The target was a salivary lipocalin from Ornithodoros.

Target sequence: MAELWMNIVAYSMCSSPPQPRDTWKALTSTNQHYLLYASYTESRHRVDPCTHMVNIRNDTDKKMVVFQGVSYNEGSWTVDNKYILTDKPGDDQVKDYMTSAFHPQYRQHGQNYSLVFAKYGKCFILREIYDGQPNNGSTPPLQGCELWVTRDLAETKDLPCATVFKKMCGEQQQQSFNATLCCQRTTGNERPPWCAQKS

Starting nanobody: EVQLVESGGGVVQPGGSLRLSCAASGFTDSINVMYWYRQAAGIERELIASINSHGSALYVDSVKGRFTISRDNSENTMYLQMNSLRAEDTGLYYCAAVARRGYQQREYWGQGTLVTVSS

Backbone model:
């Protein structure tokens, strides 16, 4: 039944599968997710290398996944908790939605995303959702996309998920992942475990 | 360089009022949401108010009706009007902001401003 449904989706929808993708399943299929590409083309910020998130806790009752988010920023490492709520308020049939918040009790002020593609256990693509319009009459910000991958795919050339990213999120992309910077960290348990194998 | 600078703290009698300000500078992207936190001695920092870029405000129950958060996007400044102050409102008040850094949302913190409510 599920494979038949996936085959129908593959034949009929090249850019946007009609079956709802499952954000909970995408986030919980592996414990670590690395940001490989992003498409925030209006940003002039340099790409933050070694941006990743590590699963801390799954709360099935609240449909919430808690990650430790790690990124390298302006010569220093930042670590914070990210609370990912995978339900959409007022619509419990939606599965391809999430809110990322620093405070789950204030999810209304979190950043919303749609899950636009997933290969469970391997990679997924998020697209930002902006809930309102600028009040000053300016052009709304462009929605950004993010390609998240497992560690073993982060250095893979010609990754099929990257081809989907380019098609769904535009031609401009900036690579975020840098394994050398990931392994230059010396601070305790924040260092990715795959870096320690060199000794 | 990203900075959040709080001001307006001081000593006030119970029932009095203070207005806190948080000036944000050095942000190259829009600030998505701003917060006020407070921390009393020996207690973990608590989130007390939140305002998004469209002016939607949220409060914890202990300050509803007494505190008003507001935001001036043209000056990148947030305010907290605190009325009917009580001794339990004494603490260090922090401004925080969520904005994009590179391709990730990040929470930035100020250094805090002290509010003392005493008779």
């Amino acid at each position: 039944m599920a494979e038949l449904w996936m085959n129908i989706v593959a034949y009929s929808m090249c850019s946007s599968p009609p079956q709802p993708r499952d954000t909970w399943k995408a986030l919980t299929s592996t414990n670590q997710h690395y940001l490989l590409y992003a498409s925030y083309t209006e940003s002039r910020h340099r790409v933050d290398p070694c941006t990743h998130m590590v699963n801390i806790r799954n709360d099935t009752d609240k449909k919430m996944v808690v990650f430790q988010g790690v990124s390298y920023n302006e010569g220093s490492w930042t670590v914070d908790n990210k609370y990912i709520l995978t339900d959409k308020p007022g619509d419990d049939q939606v599965k391809d939605y999430m809110t990322s918040a620093f405070h789950p009790q204030y999810r209304q002020h979190g950043q919303n995303y749609s899950l636009v593609f997933a290969k469970y256990g391997k990679c997924f693509i998020l697209r930002e959702i902006y809930d309102g319009q600028p009040n000053n009459g300016s052009t709304p910000p462009l929605q950004g996309c993010e390609l998240w991958v497992t560690r073993d795919l982060a250095e893979t050339k010609d990754l099929p998920c990257a081809t989907v990213f380019k098609k769904m999120c535009g031609e401009q992309q900036q690579q975020s992942f840098n394994a050398t910077l990931c392994c230059q960290r010396t601070t305790g348990n924040e260092r990715p475990p795959w870096c320690a194998q060199k000794s | 360089e990203v900075q959040l600078v709080e001001s307006g703290g001081g000593v006030v009698q119970p029932g009095g009022s203070l207005r806190l300000s948080c000036a944000a500078s050095g942000f190259t992207d829009s600030i998505n949401v701003m917060y006020w936190y407070r921390q009393a001695a020996g207690i973990e920092r608590e989130l007390i108010a939140s305002i998004n870029s469209h002016g939607s405000a949220l409060y914890v129950d202990s300050v509803k009706g007494r505190f008003t958060i507001s935001r001036d996007n043209s000056e990148n400044t947030m305010y907290l009007q605190m009325n009917s102050l009580r001794a339990e409102d004494t603490g260090l008040y922090y401004c925080a902001a969520v904005a994009r850094r590179g391709y990730q949302q990040r929470e930035y913190w100020g250094q805090g401003t002290l509010v003392t409510v005493s008779s």

All structures and binding changes described here were predicted by a computational model, not observed in experiments.

The first step combined Asn52Ser and Leu58Gly in the binder's CDR2 (numbering is sequential along each chain). Asn52 had rested against target His109, and Leu58 against target Tyr106, Gln108 and His109. The pair was predicted to destabilize the complex, so the starting design remained the parent, the best design so far. The variant could not be placed reliably, but glycine plausibly left the leucine's patch uncovered.

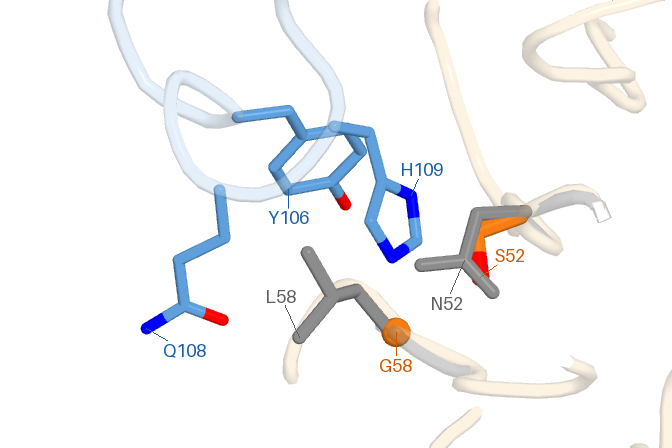
Leu58Gly and Asn52Ser overlaid on the parent's pose, with old side chains gray, new ones orange, and target Tyr106, Gln108 and His109 blue. Dashes in these pictures mark polar contacts in a single prediction; only those that persist from model to model count as bonds in the text.

Step 2 paired His54Tyr with Tyr103Gln. His54 had touched target Gly132 and Gln133, while Tyr103 in CDR3 had lain against target Ala38, Tyr40, Val47 and Gln174. The prediction was a less stable complex, and both were dropped. With no dependable pose, the cause stayed open.

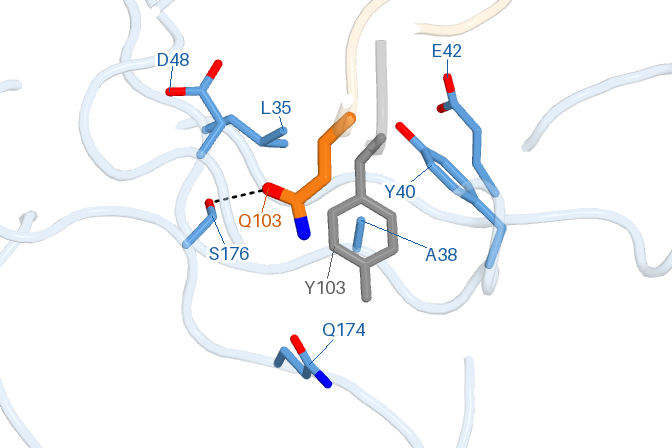
Tyr103Gln among target residues including Ala38, Tyr40 and Gln174.

Step 3 was Glu107Gln alone, at a CDR3 glutamate that had contacted target Phe102 and hydrogen-bonded to target His103. This mutation was predicted to stabilize the complex and was carried forward. Glutamine kept the Phe102 contact but lost the hydrogen bond, so contacts alone did not explain the gain. Removing a negative charge near target Asp80 may have helped.

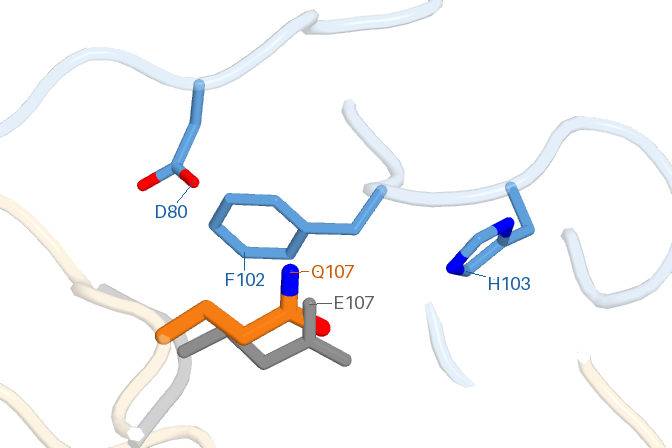
Glu107Gln beside target Asp80, Phe102 and His103.

In step 4, Arg100Thr replaced a CDR3 arginine salt-bridged to target Glu128, and Gln107Phe replaced the glutamine against target Phe102. Together they were predicted to destabilize the complex strongly, and the parent stood. No reliable structure emerged; either shortening residue 100 or crowding position 107 could have been responsible.

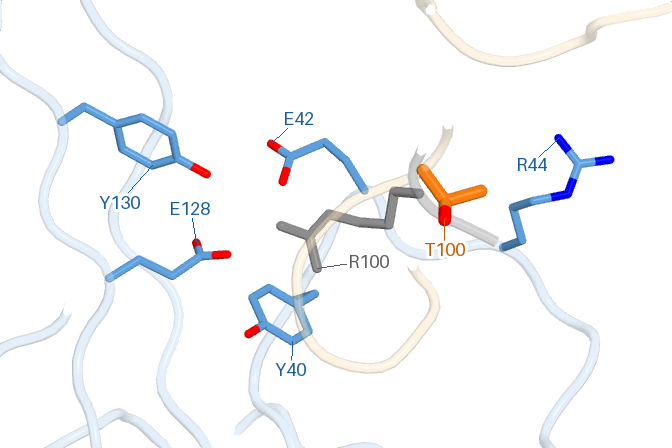
Arg100Thr with target Tyr40, Arg44 and Glu128 nearby.

Step 5 brought Tyr35His and Arg106His. In the parent, Tyr35 of CDR1 had only grazed target Phe102, while Arg106 of CDR3 had formed a salt bridge with target Asp48 and a hydrogen bond with target Ser71. A large stabilization was predicted, making this the new parent. His35 packed against and hydrogen-bonded to target Tyr106, and binder His106 settled onto target Thr78 and Asp80, bonding to the latter. Compact rings that also form hydrogen bonds seemed to suit both sites, though their contributions could not be separated.

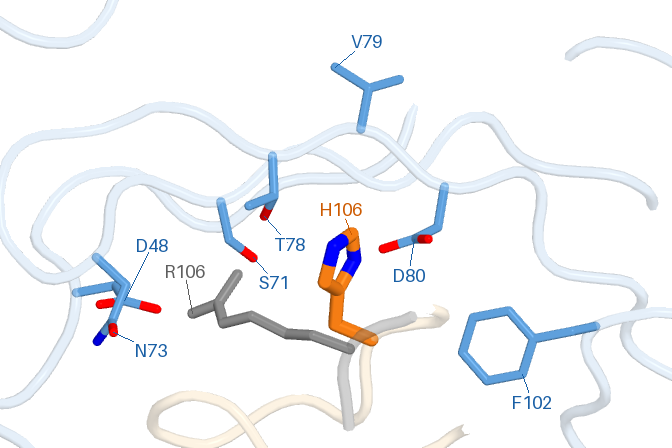
Arg106His with target Asp48, Ser71, Thr78 and Asp80.

Step 6 changed CDR2 with Ser50Asp and Ser56Thr. Both serines had hydrogen-bonded to target His109, Ser56 through its backbone, and Ser50 had also touched target Tyr106. The mutations were predicted to destabilize the complex and were not kept. Asp50 retained the serine's contacts, but Thr56 hardly reached His109. The lost backbone bond, or the cost of partly burying a carboxylate, may account for this.

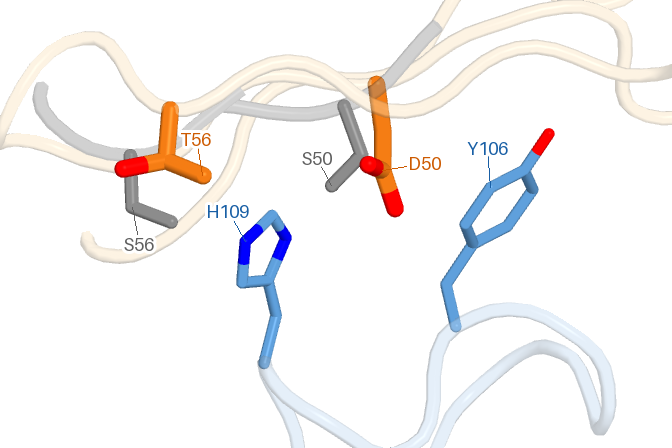
Ser50Asp and Ser56Thr next to target Tyr106 and His109.

Step 7 combined His54Arg, Arg100Tyr and Tyr103Gly. His54 had touched target Asn135, Arg100 had paired with target Glu128, and Tyr103 had covered target Leu35, Ala38, Tyr40 and Val47. The trio was predicted to stabilize the complex, and all three joined the parent. Arg54 only brushed target Asp131 and Gly132, Tyr100 lay against target Arg44, and the Gly103 backbone bonded to target Asp48. Binder Gln104 also gained a hydrogen bond to target Tyr40. Glycine's flexibility may have let CDR3 settle differently, but no single mutation could be credited.

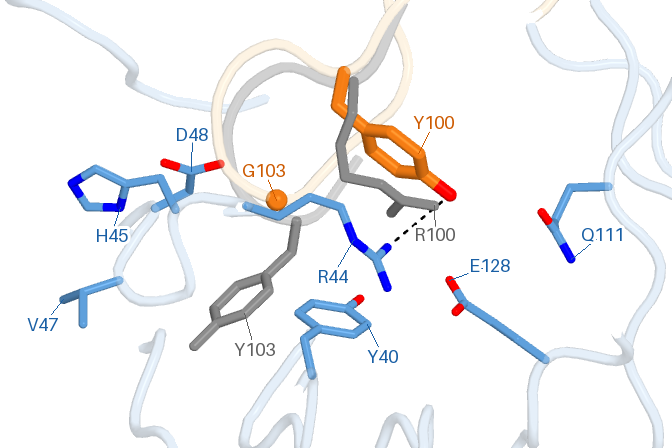
Tyr103Gly and Arg100Tyr near target Tyr40, Arg44, Asp48 and Glu128.

Step 8 introduced Ser56Arg, Tyr100Asp and Gly103Lys, at residues that had engaged target His109, Arg44 and Asp48, respectively. The complex was predicted to be much less stable, and the set was discarded. No trustworthy pose was obtained. Long side chains at two small positions, along with the loss of the ring at 100, were possible causes.

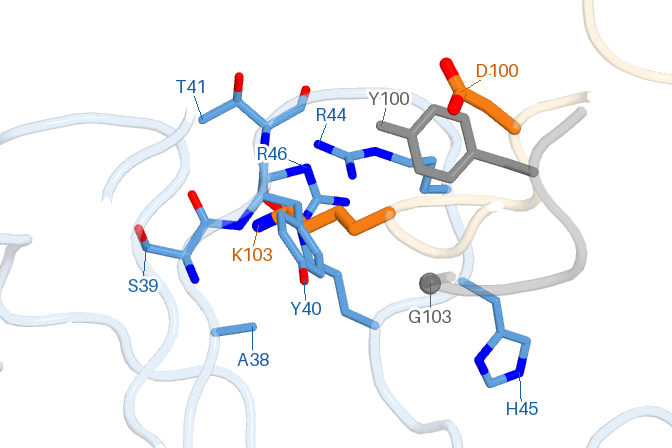
Gly103Lys and Tyr100Asp overlaid on the parent's pose, near target Tyr40, Arg44 and His45.

Step 9 was Gln107Ile. In this parent, the glutamine had touched target Phe102, hydrogen-bonded to target Tyr106 and made a backbone bond to target Asp80. This one mutation was predicted to destabilize the complex sharply and was rejected. The binder shifted, leaving Ile107 merely resting on Asp80, and binder His35 lost its own bond to target Tyr106. A branched hydrocarbon evidently could not stand in for the amide, suggesting that position 107 needed polarity as well as neutrality.

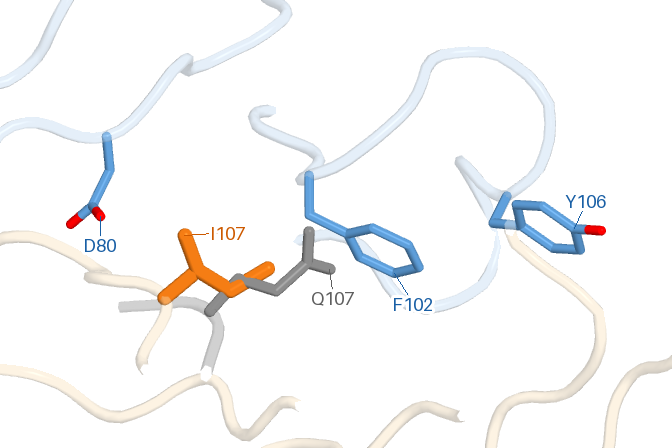
Gln107Ile with target Asp80, Phe102 and Tyr106.

Step 10 tried Asn52Ser by itself, at the asparagine lying against target His109. Predicted stability was essentially unchanged, and the parent kept Asn52. Serine made the same contact, although binder Gln107 lost its bond to target Tyr106. This tolerance pointed to Leu58Gly as the likelier problem in step 1, with the caveat that the parents differed.

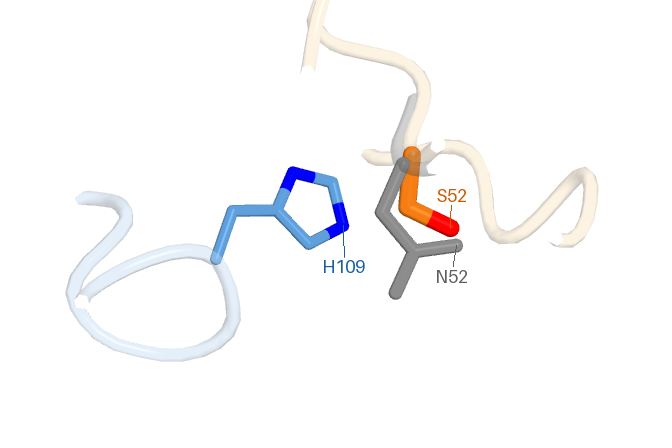
Asn52Ser beside target His109.

Step 11 grouped Ala57Thr, Gly102Tyr and Gln105Arg. Ala57 had skimmed target His109, and Gly102 target Arg44, Asp48 and Asn73. Binder Gln105 had leaned on target Phe102 and made a backbone bond to target Lys82. Strong destabilization was predicted, so none was retained. There was no credible pose to inspect, though all three mutations added bulk that may not have fitted.

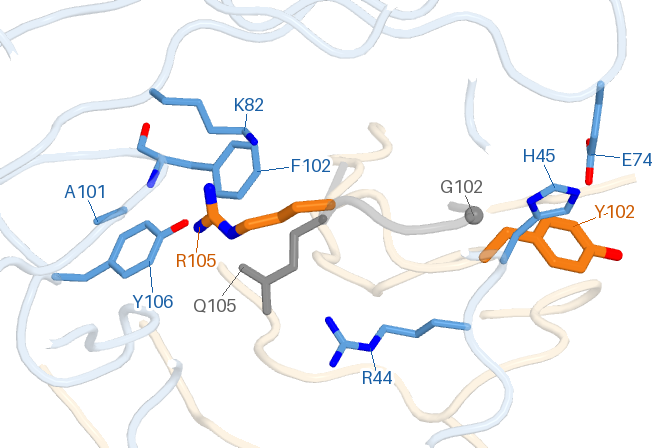
Gln105Arg and Gly102Tyr overlaid on the parent's pose, with target Arg44, Lys82 and Phe102.

Step 12 made Val33Ala, Leu58Gly and Gln107Glu. Val33 in CDR1 had touched target His109, Leu58 had covered target Tyr106, Gln108 and His109, and Gln107 had linked target Asp80, Phe102 and Tyr106. These mutations were predicted to destabilize the complex greatly and were set aside. The binding geometry was uncertain, but stripping away hydrophobic packing while restoring a charge near Asp80 offered a reasonable explanation.

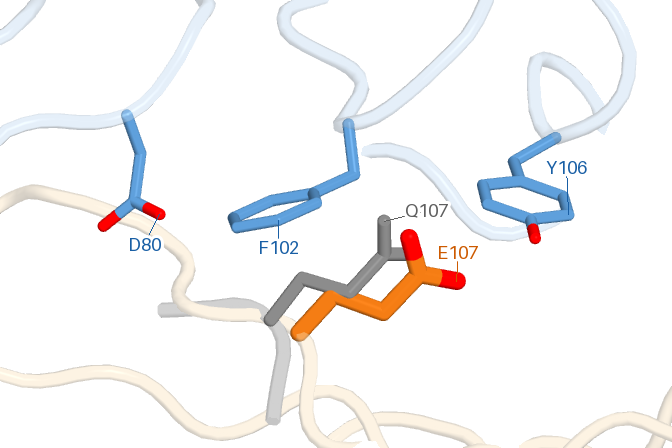
Gln107Glu amid target Asp80, Phe102 and Tyr106.

In step 13, His35Leu and His106Met replaced the histidines hydrogen-bonded to target Tyr106 and Asp80, respectively. The predicted result was a far less stable complex, and the histidines stayed. Leu35 found no consistent partner, and Met106 touched only target Thr78. Binder Ser56, Arg101 and Gln105 lost hydrogen bonds too. Hydrophobic bulk apparently could not replace polar bonding at one or both sites.

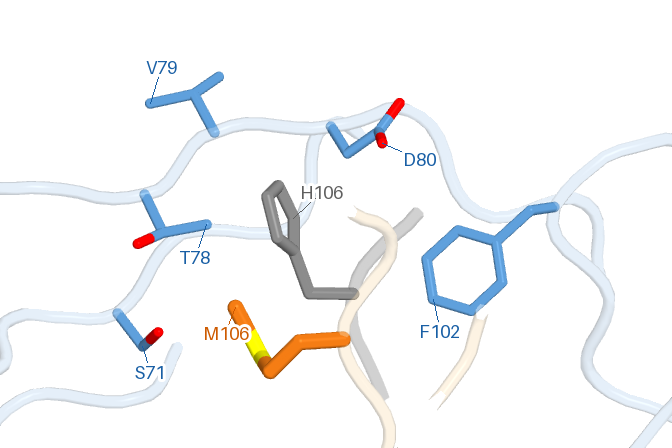
His106Met near target Thr78, Asp80 and Phe102.

Step 14 combined Leu58Asn, Gln105Tyr and Gln107Ser. The leucine had sat on target Tyr106, Gln108 and His109, while the glutamines had shared target Phe102 and made backbone bonds to target Lys82 and Asp80, respectively. The combination was predicted to destabilize the complex severely, leaving the parent in place. Without a reliable pose the blame could not be divided, although position 107 had already proved sensitive alone.

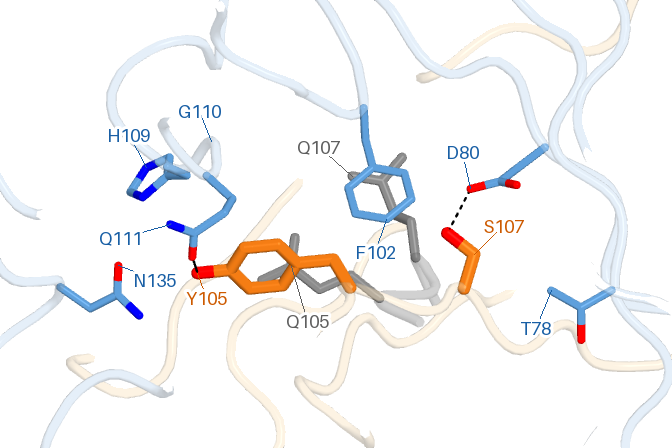
Gln105Tyr and Gln107Ser with target Asp80, Phe102 and Gln111.

Step 15 was Tyr100Phe, at the ring lying against target Arg44. It was predicted to neither stabilize nor destabilize the complex appreciably, so tyrosine remained. Phenylalanine kept the Arg44 contact, implying that the hydroxyl contributed little.

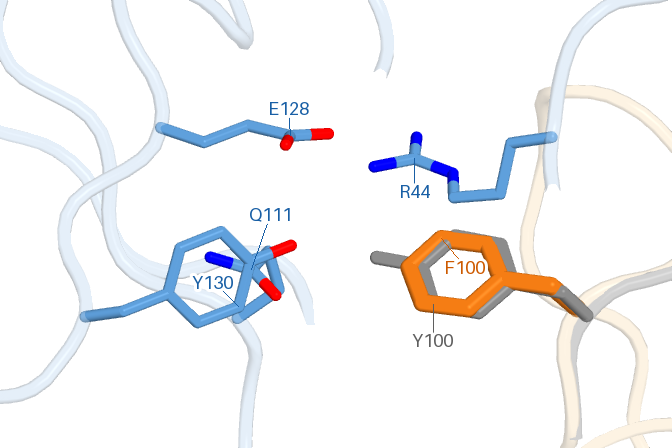
Tyr100Phe beside target Arg44, Gln111, Glu128 and Tyr130.

Step 16, Tyr100Lys, replaced the same ring on target Arg44. Here the complex was predicted to lose stability, and the parent was retained. Lys100 formed a salt bridge with target Glu128 but left Arg44, while binder Arg101 lost its bond to target Ser76, and binder His106 and Gln107 each lost a contact with target Asp80. The new charge pair seemingly did not repay that loosening of CDR3.

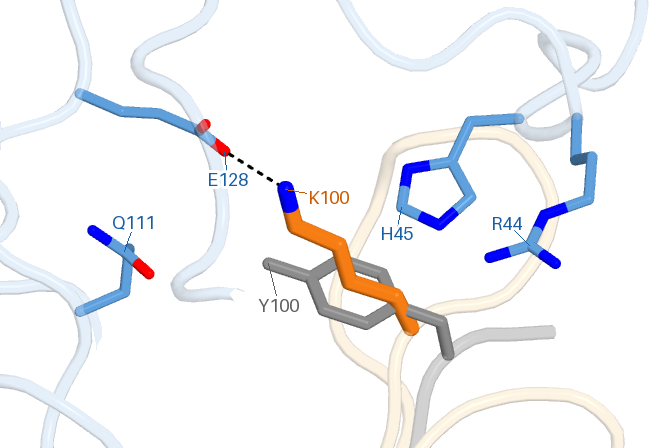
Tyr100Lys with target Arg44, His45, Gln111 and Glu128.

Step 17 applied Asn52Tyr, Ser56Leu and His106Val. Asn52 and Ser56 had both engaged target His109, and His106 had held target Thr78 and Asp80. A large destabilization was predicted, and nothing was carried over. In a shifted pose, Tyr52 made only glancing contacts, Leu56 touched target His109 and Asn136, and Val106 touched target Asn73 and Thr78. Binder Val33 and His35 moved onto target Phe102. Extra CDR2 bulk and lost hydrogen bonds probably displaced the binder.

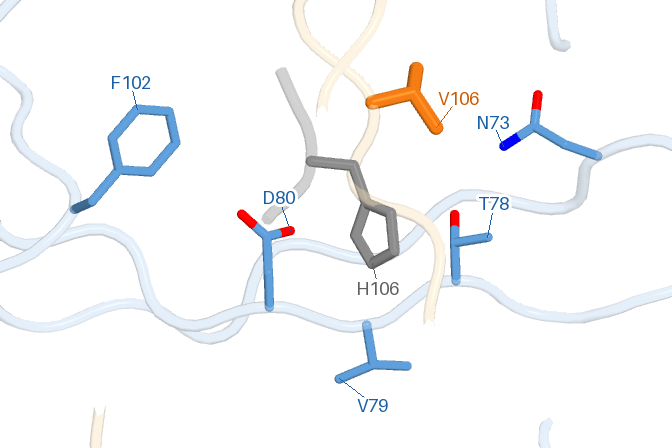
His106Val near target Asn73, Thr78 and Asp80.

Step 18 comprised Arg54Tyr, Gln104Ala and Gln105Phe. Arg54 had lightly touched target Asp131 and Gly132, Gln104 had bonded to target Tyr40 and rested on target Thr51, and Gln105 had engaged target Lys82 and Phe102. The set was predicted to destabilize the complex heavily and was dropped. The pose moved, with Tyr54 and Ala104 making only faint contacts, Phe105 meeting target Gln111, and binder His35 leaving target Tyr106. Losing the glutamines' polar anchors may have let the binder slide.

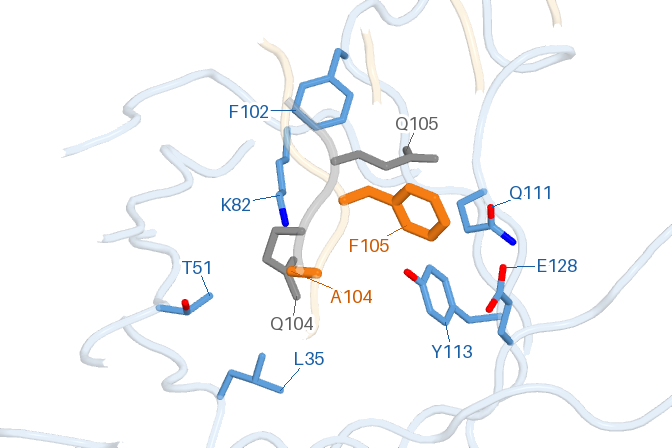
Gln105Phe and Gln104Ala among target Thr51, Lys82, Phe102 and Gln111.

The best design of the series was therefore the one from step 7, carrying Tyr35His, His54Arg, Arg100Tyr, Tyr103Gly, Arg106His and Glu107Gln. It was predicted to form a far more stable complex than the starting nanobody, with a confidently modelled interface.

Final sequence: EVQLVESGGGVVQPGGSLRLSCAASGFTDSINVMHWYRQAAGIERELIASINSRGSALYVDSVKGRFTISRDNSENTMYLQMNSLRAEDTGLYYCAAVAYRGGQQHQYWGQGTLVTVSS

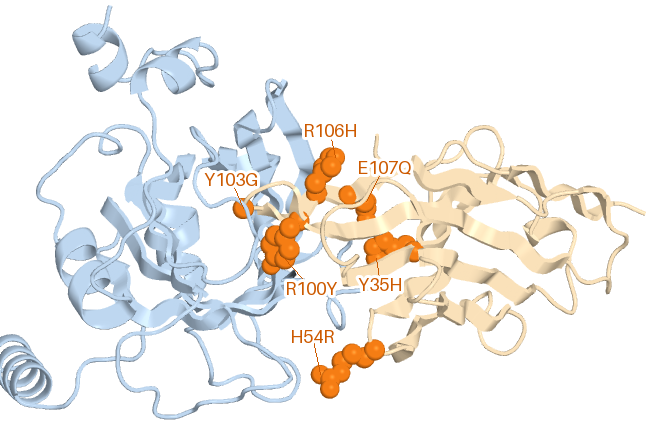
The whole final complex, with the target pale blue, the binder pale orange and side chains that differ from the start as orange spheres.

Overall, the predictions favored a binder that gripped two regions. Around the target loop bearing Phe102, Tyr106 and His109, they favored hydrophobic cover from binder Leu58 and Val33, small hydrogen-bonding serines at 50 and 56, and histidine at 35. Binder Leu47 and Val98 also packed there but were never varied, and position 52 accepted asparagine or serine. Across the target surface around Arg44, Asp48, Asp80 and Lys82, they favored a CDR3 with an aromatic ring at 100, glycine at 103, glutamines at 104 and 105, histidine at 106 and a neutral amide at 107.

The preferences at 100 and 107 were the firmest, because single mutations tested them; most others rested on combined changes. The predictions argued against glutamate or a hydrophobic residue at 107, lysine at 100, trimming Leu58, crowding target His109, and exchanging the binder's hydrogen-bonding residues for hydrophobic bulk.